Gripping a largely greasy patch on a helical protein poses a chemical problem: apolar side chains must be buried without stranding the charged groups and open backbone positions around them. The target here was the DUF1016 N-terminal domain-containing protein from Prevotellaceae, possibly one domain of a longer chain. The binder was a 64-residue minibinder that met it with one helix and the strands of a small sheet.

Target sequence: MSRQSLIQDLRQIIEQARVRVTATANYAQTMMYWHIGERINREVHDSQRAEYGKQIVSQVATQLQEEYGKKGFETRSIRRMMQFANFFADEQIVAQAARKLSWSHFIEVLPLKDDLQREFYITTEGDG

Starting binder sequence: GVEEAALKIMEKVNEIVSDPNVLAYKAKMTSFSPDILEVRLTIIYIDEKGEIREETLIIRERVN

Co-folded model of the target and the binder:
Amino acid sequence: MSRQSLIQDLRQIIEQARVRVTATANYAQTMMYWHIGERINREVHDSQRAEYGKQIVSQVATQLQEEYGKKGFETRSIRRMMQFANFFADEQIVAQAARKLSWSHFIEVLPLKDDLQREFYITTEGDG
Amino acid sequence: GVEEAALKIMEKVNEIVSDPNVLAYKAKMTSFSPDILEVRLTIIYIDEKGEIREETLIIRERVN
């Protein structure tokens, strides 16, 4: 009787701690990607050249892959980080949403199109 | 909360931009007020006459 109650309490303690660790990691990952995208978007905007935007994305992807490994830093992933930060322009808003949504969830639902969309997106962000 | 309103706005944006006649778009979400999220959605699309047009739409969702 009391042993089952003890085990149930211990199980809850362990599971709650594991859930918190995972949630903290998910939030940190999402916000890191947001800040990477935001910083690159600022770089491209300051250059006022769409051509530079294509070059810098490829260069950043290569350098980050060398330093931190390929997973998560492919050129496609860098572009999604940029699109994510363009969509969520307010850091406070994205931080609140990221407490409940993981990066994978954001990528699944973020409005995105193909390669022609990327050219338009990079070019028009400078007008903004 | 905020995540629910953001999901609803993204769903509405996806419905608009999924149209084959929409060639490109950009969207930016901001806080219109403490209780309302807003997206400014600019689309490049082909109209019923076959001409390329640019339009900006405002989409809002209440944070509950």

The target's site combined apolar residues (F87, F88, I93, V109, L110, P111, F120) with charged ones (K100, E108, E125). In the starting design, helix residues E3, L7, M10 and N14 and strand residues Y25, M29, S31 and L37 faced this surface. All structures, contacts and binding outcomes described here were computed; none was measured.

The first variant was V22A/Y25W/L37V. V22, in the loop before the first strand, packed on the target's K113 and hydrogen-bonded to it through its own backbone. Y25 lay against P111, L112, K113 and Q117, its side chain hydrogen-bonding to the backbone of P111 and L112, while L37 on the second strand covered I93. Predicted affinity for the variant went down sharply, and the starting design was kept. The model settled on no reliable placement, so no new contacts could be read. Tryptophan lacks tyrosine's hydroxyl, which may have contributed, but the three effects could not be separated.

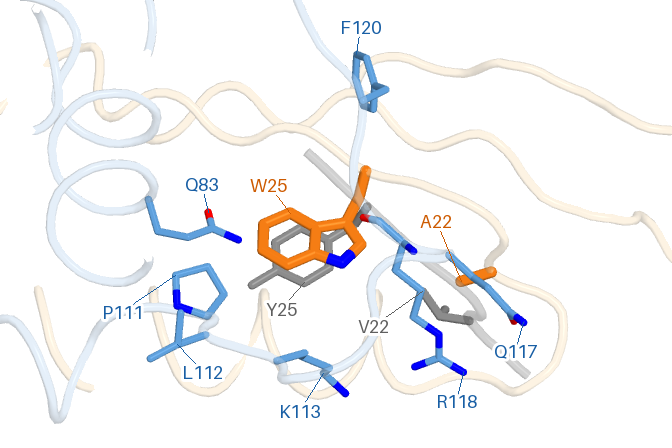
Close-up of Y25W and V22A, with old side chains gray, new ones orange and the target's Q83, P111, L112, K113, Q117, R118 and F120 blue. Each close-up shows one of several predicted models, with close polar atoms joined by dashes; the text goes by what most predictions agree on, which may be fewer bonds.

The next variant carried a single substitution, T30E, on the first strand, where T30 only grazed the target's I93. With T30E engineered in, the target was predicted to find the binder an essentially unchanged partner, and the substitution was not carried forward. E30 made the same marginal contact, while K26 lost its packing on T124. The position probably lay too far out for its polarity to matter much.

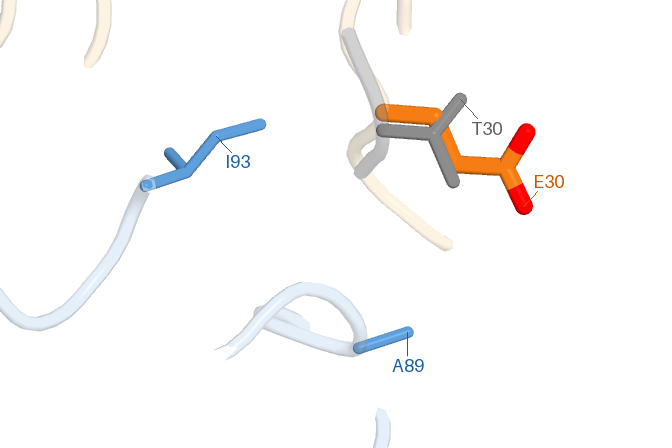
Close-up of T30E beside the target's A89 and I93.

V13F/Y25M/T30M followed. V13, on the helix, packed on the target's P111; Y25 and T30 had the contacts already described. The modelled interface was plausibly far less stable, and the best design so far remained the starting one. Again no dependable pose emerged. Methionine cannot replace the hydrogen bonds of the Y25 side chain, a possible factor that the other two changes obscured.

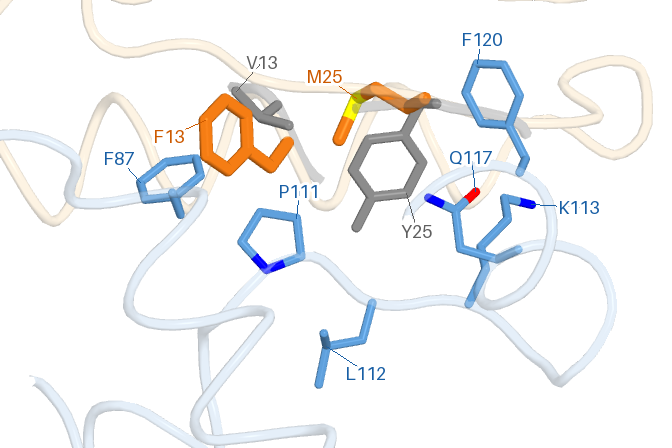
Close-up of Y25M and V13F, laid onto the earlier design's pose, with the target's F87, P111, L112, K113, Q117 and F120.

The helix was then altered by E3N/L7S/M10P. E3 had packed on the target's A97, K100 and L101, L7 on L101, H105 and V109, and M10 on F87, F88, V109, L110 and P111. Predicted affinity for this variant went down greatly, and it was set aside. The computed complex had no trustworthy arrangement. Proline disfavors a continuous helix, so M10P may have disturbed the helix itself, although L7S also removed an apolar contact.

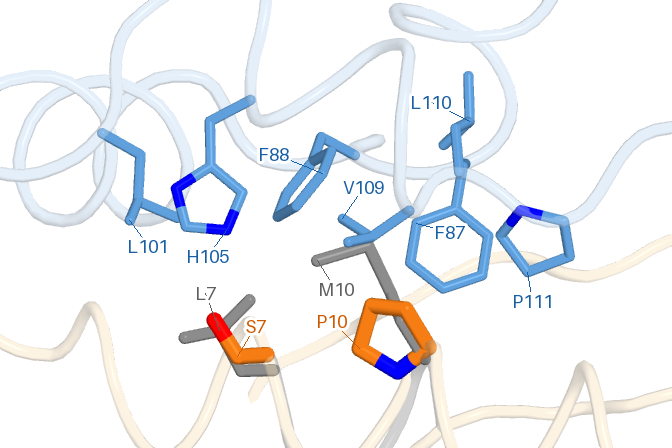
Close-up of M10P and L7S, laid onto the earlier design's pose, with the target's F87, F88, L101, H105, V109, L110 and P111.

A24M/A27R/S31Q changed three small residues on the first strand. A24 packed on the target's F120, A27 on F87 and S31 on I93. The target was predicted to find the altered binder a much looser partner, so all three original residues stayed. No contacts could be assigned with confidence. The larger side chains, one of them charged, may have fitted poorly against these apolar residues, but blame could not be divided among them.

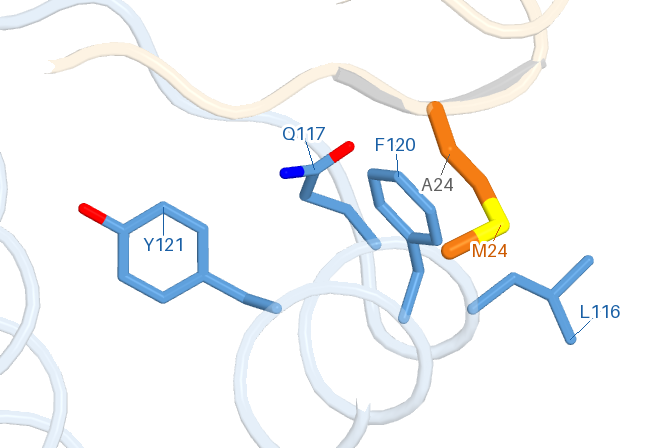
Close-up of A24M, laid onto the earlier design's pose, with the target's L116, Q117, F120 and Y121.

L37I tested the second strand alone, replacing the leucine that packed on the target's I93 with its isomer. The interface was plausibly far less stable by prediction, and L37 was retained. The model gave no secure pose. The two side chains are equally apolar and similar in size, so the earlier contacts did not explain so large a drop.

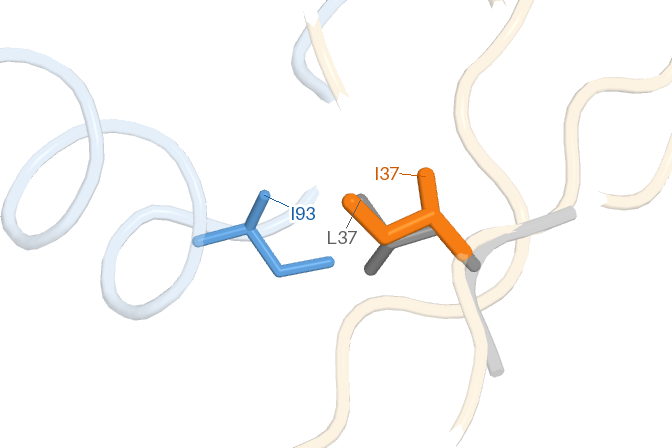
Close-up of L37I, laid onto the earlier design's pose, with the target's I93.

N14K/A24M/M29I joined one helix position to two on the first strand. The side chain of N14 hydrogen-bonded to the backbone of the target's V109 and packed on P111; A24 touched F120; M29 packed on F87 and F88 and paired with F87 backbone to backbone. Predicted affinity went down by a large margin, and the starting design still stood. No firm pose was available to show which contact failed. Isoleucine's different shape may have suited the phenylalanines less well, but this remained unproven in a triple variant.

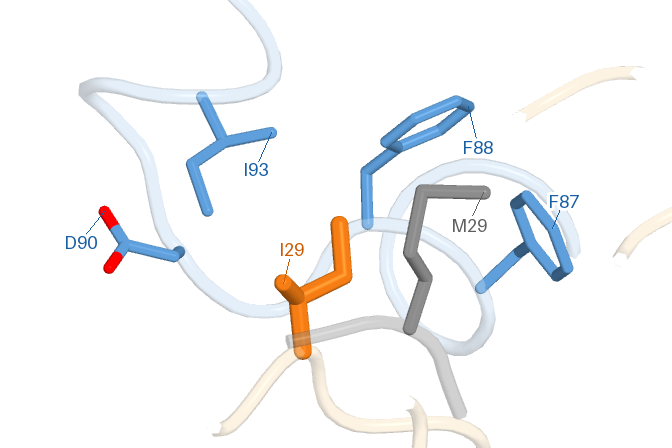
Close-up of M29I with the target's F87, F88, D90 and I93.

S31F placed an aromatic ring where S31 had packed on the target's I93. The target was predicted to find the new binder a tighter partner, and S31F was carried forward into the best design so far. F31 kept the contact with I93, and M29 now reached I93 as well. In exchange, A6 lost F88, M10 lost L110, and the backbone of Y25 lost its hydrogen bond to Q117. The larger apolar surface of phenylalanine probably suited I93 better than serine's small polar side chain.

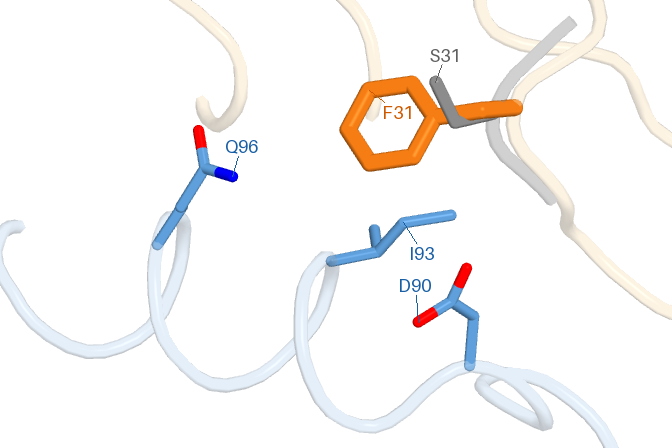
Close-up of S31F with the target's D90, I93 and Q96.

On this new background, N14K/L23I/M29I was tried. N14 still contacted the target's V109 and P111, L23 was only marginally near Q117, and M29 packed on F87, F88 and I93 while retaining its backbone pairing with F87. The interface was predicted to be plausibly less stable, and none of the three was kept. The pose was too uncertain to compare contacts, and the combination left the cause unresolved.

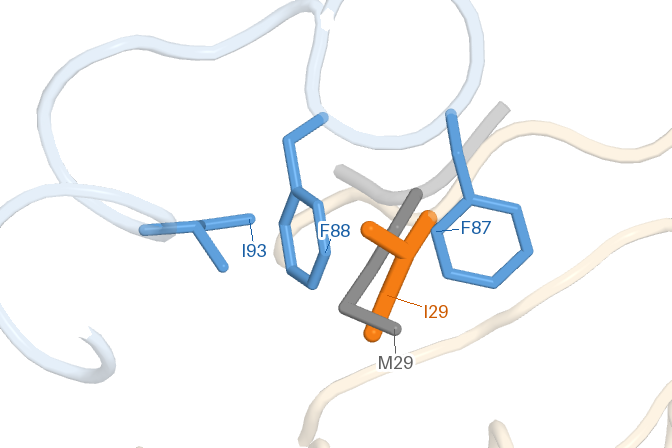
Close-up of M29I with the target's F87, F88 and I93.

Y25Q isolated the tyrosine position. Y25 then packed on the target's P111, and its side chain hydrogen-bonded to the backbone of P111 and L112. Predicted affinity stayed about the same, and Y25 was kept. Q25 packed on K113 instead, with the former hydrogen bonds no longer seen. The visible losses therefore did not account for the near-neutral result.

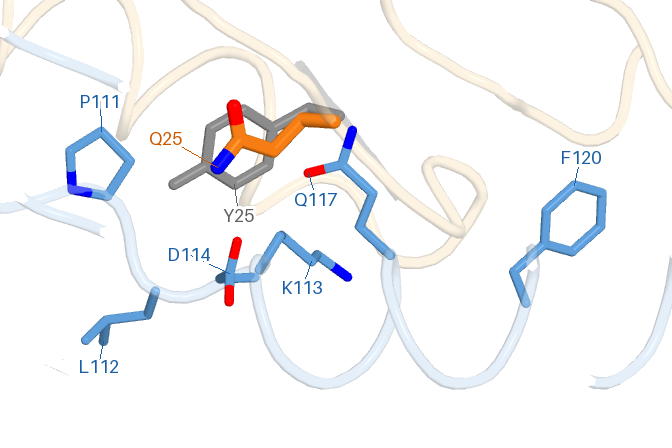
Close-up of Y25Q with the target's P111, L112, K113, D114, Q117 and F120.

F31H exchanged the recently introduced phenylalanine, which packed on the target's I93, for a smaller and more polar aromatic residue. The target was predicted to find this variant a looser partner, and F31 remained in the best design so far. H31 still packed on I93, so the listed contact alone did not distinguish the two. Histidine's greater polarity probably made it less suited to this apolar neighbor.

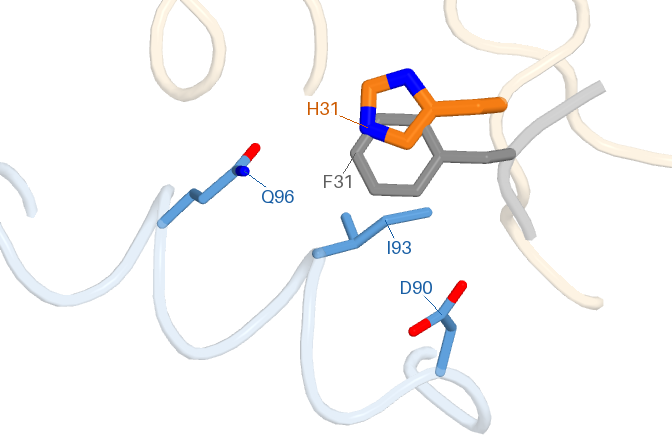
Close-up of F31H with the target's D90, I93 and Q96.

L37W returned to the second strand, where L37 continued to cover the target's I93. The interface was plausibly far less stable in the prediction, and L37 was retained. No reliable pose was obtained. Tryptophan's bulk may have been hard to accommodate, though size could not also explain the earlier result for L37I.

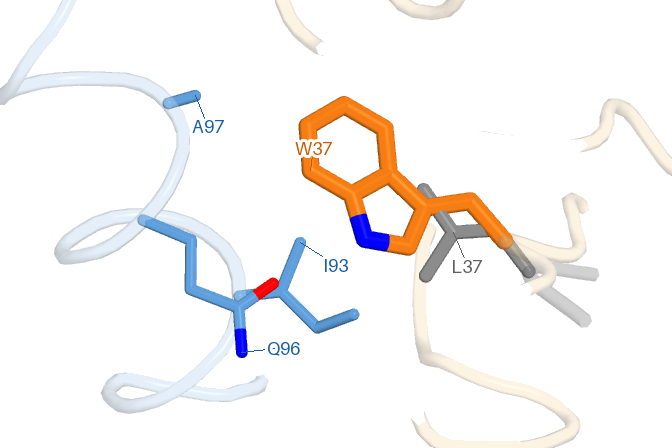
Close-up of L37W with the target's I93, Q96 and A97.

A27L/I44T altered both strands. A27 packed on the target's F87, and I44 on F120. Predicted affinity went down markedly, and neither substitution was adopted. The modelled placement was again insecure. Leucine may have been too large beside F87, while threonine was more polar than isoleucine; the paired test could not say which mattered.

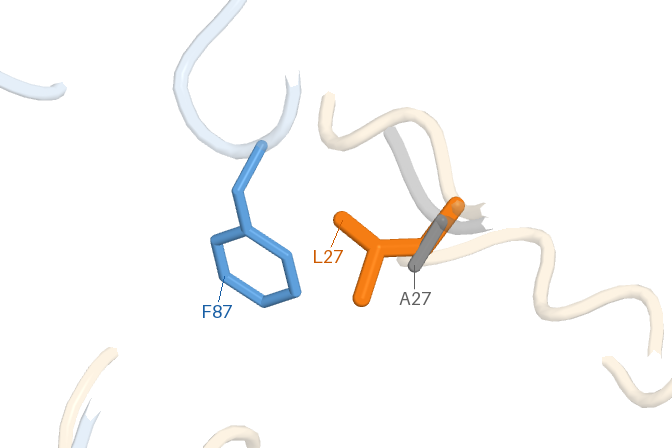
Close-up of A27L, laid onto the earlier design's pose, with the target's F87.

A6V/E51K combined a helix position close to the target's F88 with a third-strand position that had no steady target contact. The target was predicted to find the variant a tighter partner, and both substitutions were carried forward with S31F. V6 packed on F88, M10 regained L110, and the backbone of Y25 regained its bond to Q117. L7 lost H105, M10 lost F88 and V13 lost P111. Valine's larger apolar side chain plausibly helped at F88, but K51 still touched nothing steadily, and its share of the gain was unknown.

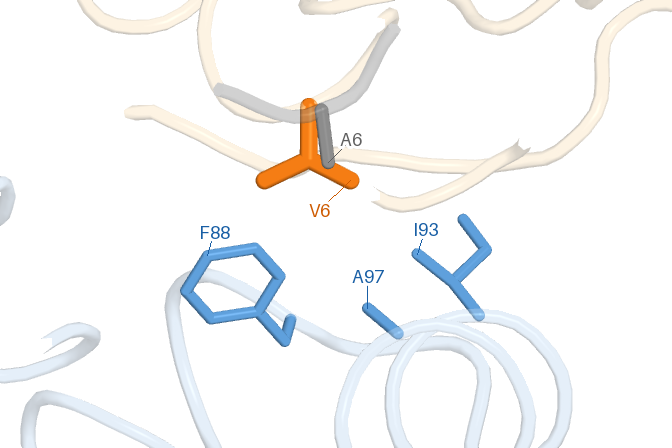
Close-up of A6V with the target's F88, I93 and A97.

N14K/A27G/L37I was built on that design. N14 hydrogen-bonded to the backbone of the target's V109 and packed on P111, A27 lay on F87, and L37 on I93. The interface was predicted to be plausibly more stable, and all three substitutions entered the best design so far. K14 packed on E108 and V109 and formed a salt bridge with E108, a natural match of opposite charges. G27 only skimmed N86 and F87, while I37 kept I93. V2 gained I93, V6 exchanged F88 for A97, and M10 exchanged F87 for F88; E3 lost L101. The gain belonged to the set, not demonstrably to K14 alone.

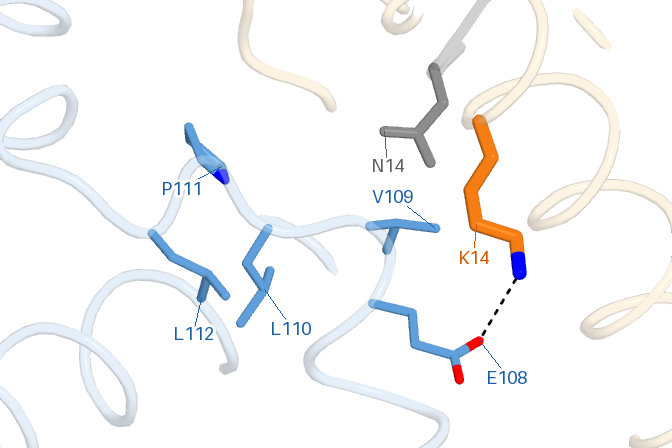
Close-up of N14K with the target's E108, V109, L110, P111 and L112.

M10F/K26A/K28E came next. M10 packed on the target's F88 and V109, K26 lay loosely near F120 and E125, and K28 packed on A89. Predicted affinity went down steeply, and the previous design was kept. No pose was dependable. Removing two positive charges near the acidic E125 may have been unfavorable, but M10F could equally have contributed.

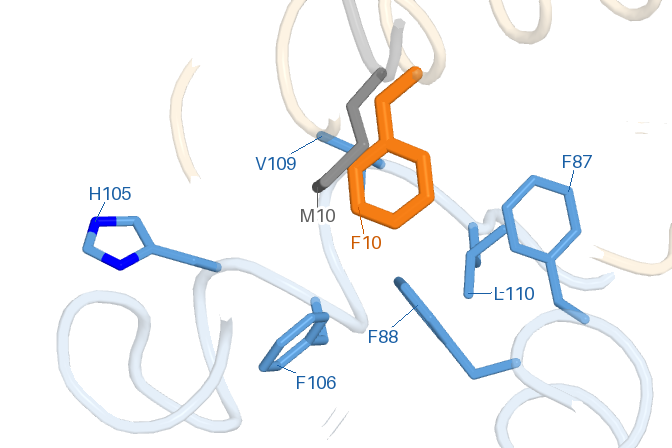
Close-up of M10F with the target's F87, F88, H105, F106, V109 and L110.

A24M/Y25R revisited the start of the first strand. A24 now lacked a steady contact, whereas Y25 packed on the target's V109 and P111 and hydrogen-bonded through its side chain to the backbone of V109 and L110. The target was predicted to find the variant a much looser partner, and neither change was retained. The binder shifted: M24 packed on D115, L116 and E119, and R25 formed a salt bridge with D115 while keeping the bond to L110. V13 lost F87 and K14 lost its packing on V109. The new polar contacts apparently did not repay the lost apolar ones.

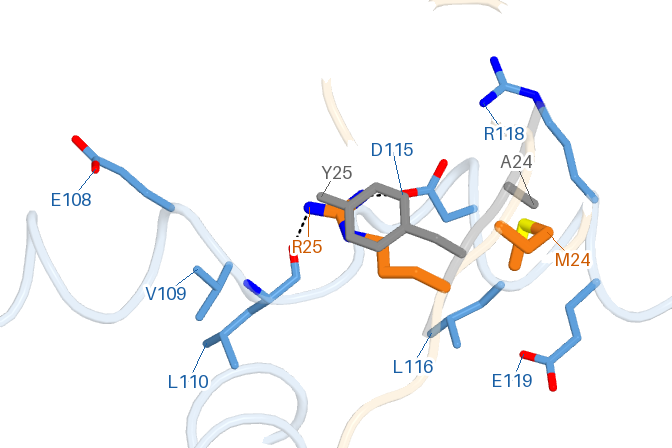
Close-up of Y25R and A24M with the target's E108, V109, L110, D115, L116, R118 and E119.

K26D/M29I was the last variant. K26 was loosely placed near the target's F120 and E125; M29 packed on F87, F88 and I93 and paired through its backbone with F87 and A89. The interface was plausibly far less stable by prediction, and both original residues were kept. D26 hydrogen-bonded to N86, as did K28, which also bonded to that residue's backbone. I29 kept its packing but lost the pairing with A89, V13 lost F87, and K14 lost its packing on E108. Placing a negative charge near E125 may have been unfavorable, though M29I changed at the same time.

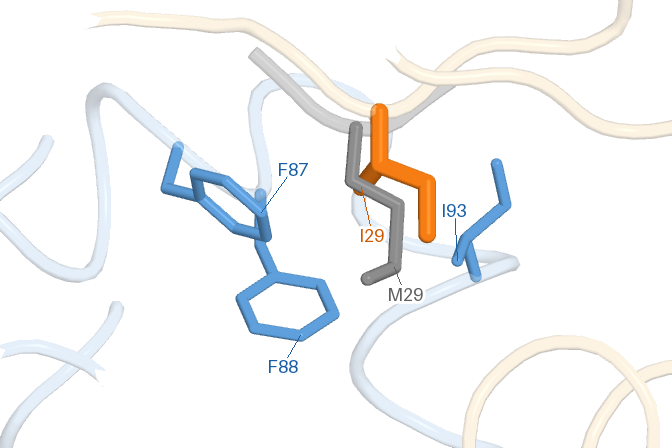
Close-up of M29I with the target's F87, F88 and I93.

The overall best design was therefore the one carrying A6V, N14K, A27G, S31F, L37I and E51K, with a confidently modelled interface and a predicted affinity far better than that of the start.

Best binder sequence: GVEEAVLKIMEKVKEIVSDPNVLAYKGKMTFFSPDIIEVRLTIIYIDEKGKIREETLIIRERVN

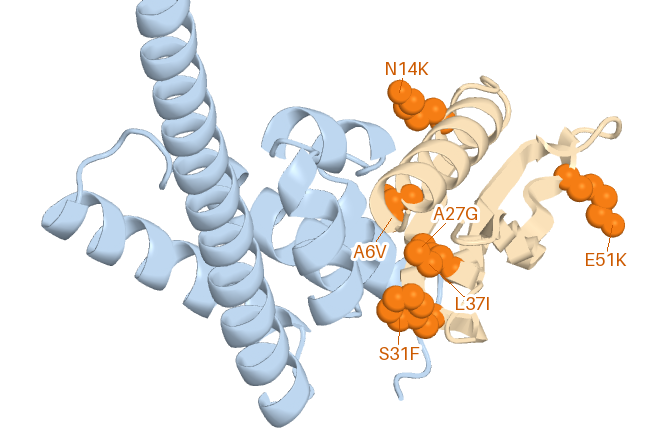
The whole complex, with the target pale blue, the binder pale orange and the side chains that differ from the start shown as orange spheres.

Taken together, the predictions favored a binder that covers this target's apolar patch and meets its charges at the edge. On the helix, V2, V6, L7, M10 and V13 supplied apolar contacts, and E3 and K14 paired with the target's K100 and E108. Proline or phenylalanine at position 10 appeared only in losing combinations, so both warrant caution. K14 appeared in losing sets as well as a winning one, so its value seemed to depend on its companions.

On the strands, position 31 gave the clearest lesson: beside I93, phenylalanine was favored over both serine and histidine. Methionine at position 29 is the cautious choice, since every variant with isoleucine there fared worse, though never in isolation. Tyrosine at position 25 contacted V109 and P111 in the best design, yet glutamine was nearly neutral in an earlier one, so the aromatic ring was not shown to be essential. Position 37 needed an apolar residue suited to its context: isoleucine failed alone in the starting design but belonged to a later successful set, while tryptophan failed alone. Near F87, position 27 was best kept small, as arginine and leucine occurred only in losing combinations. Methionine at position 24 and the loss of positive charge at 26 and 28 are also best avoided, with the same reservation that none was tested alone.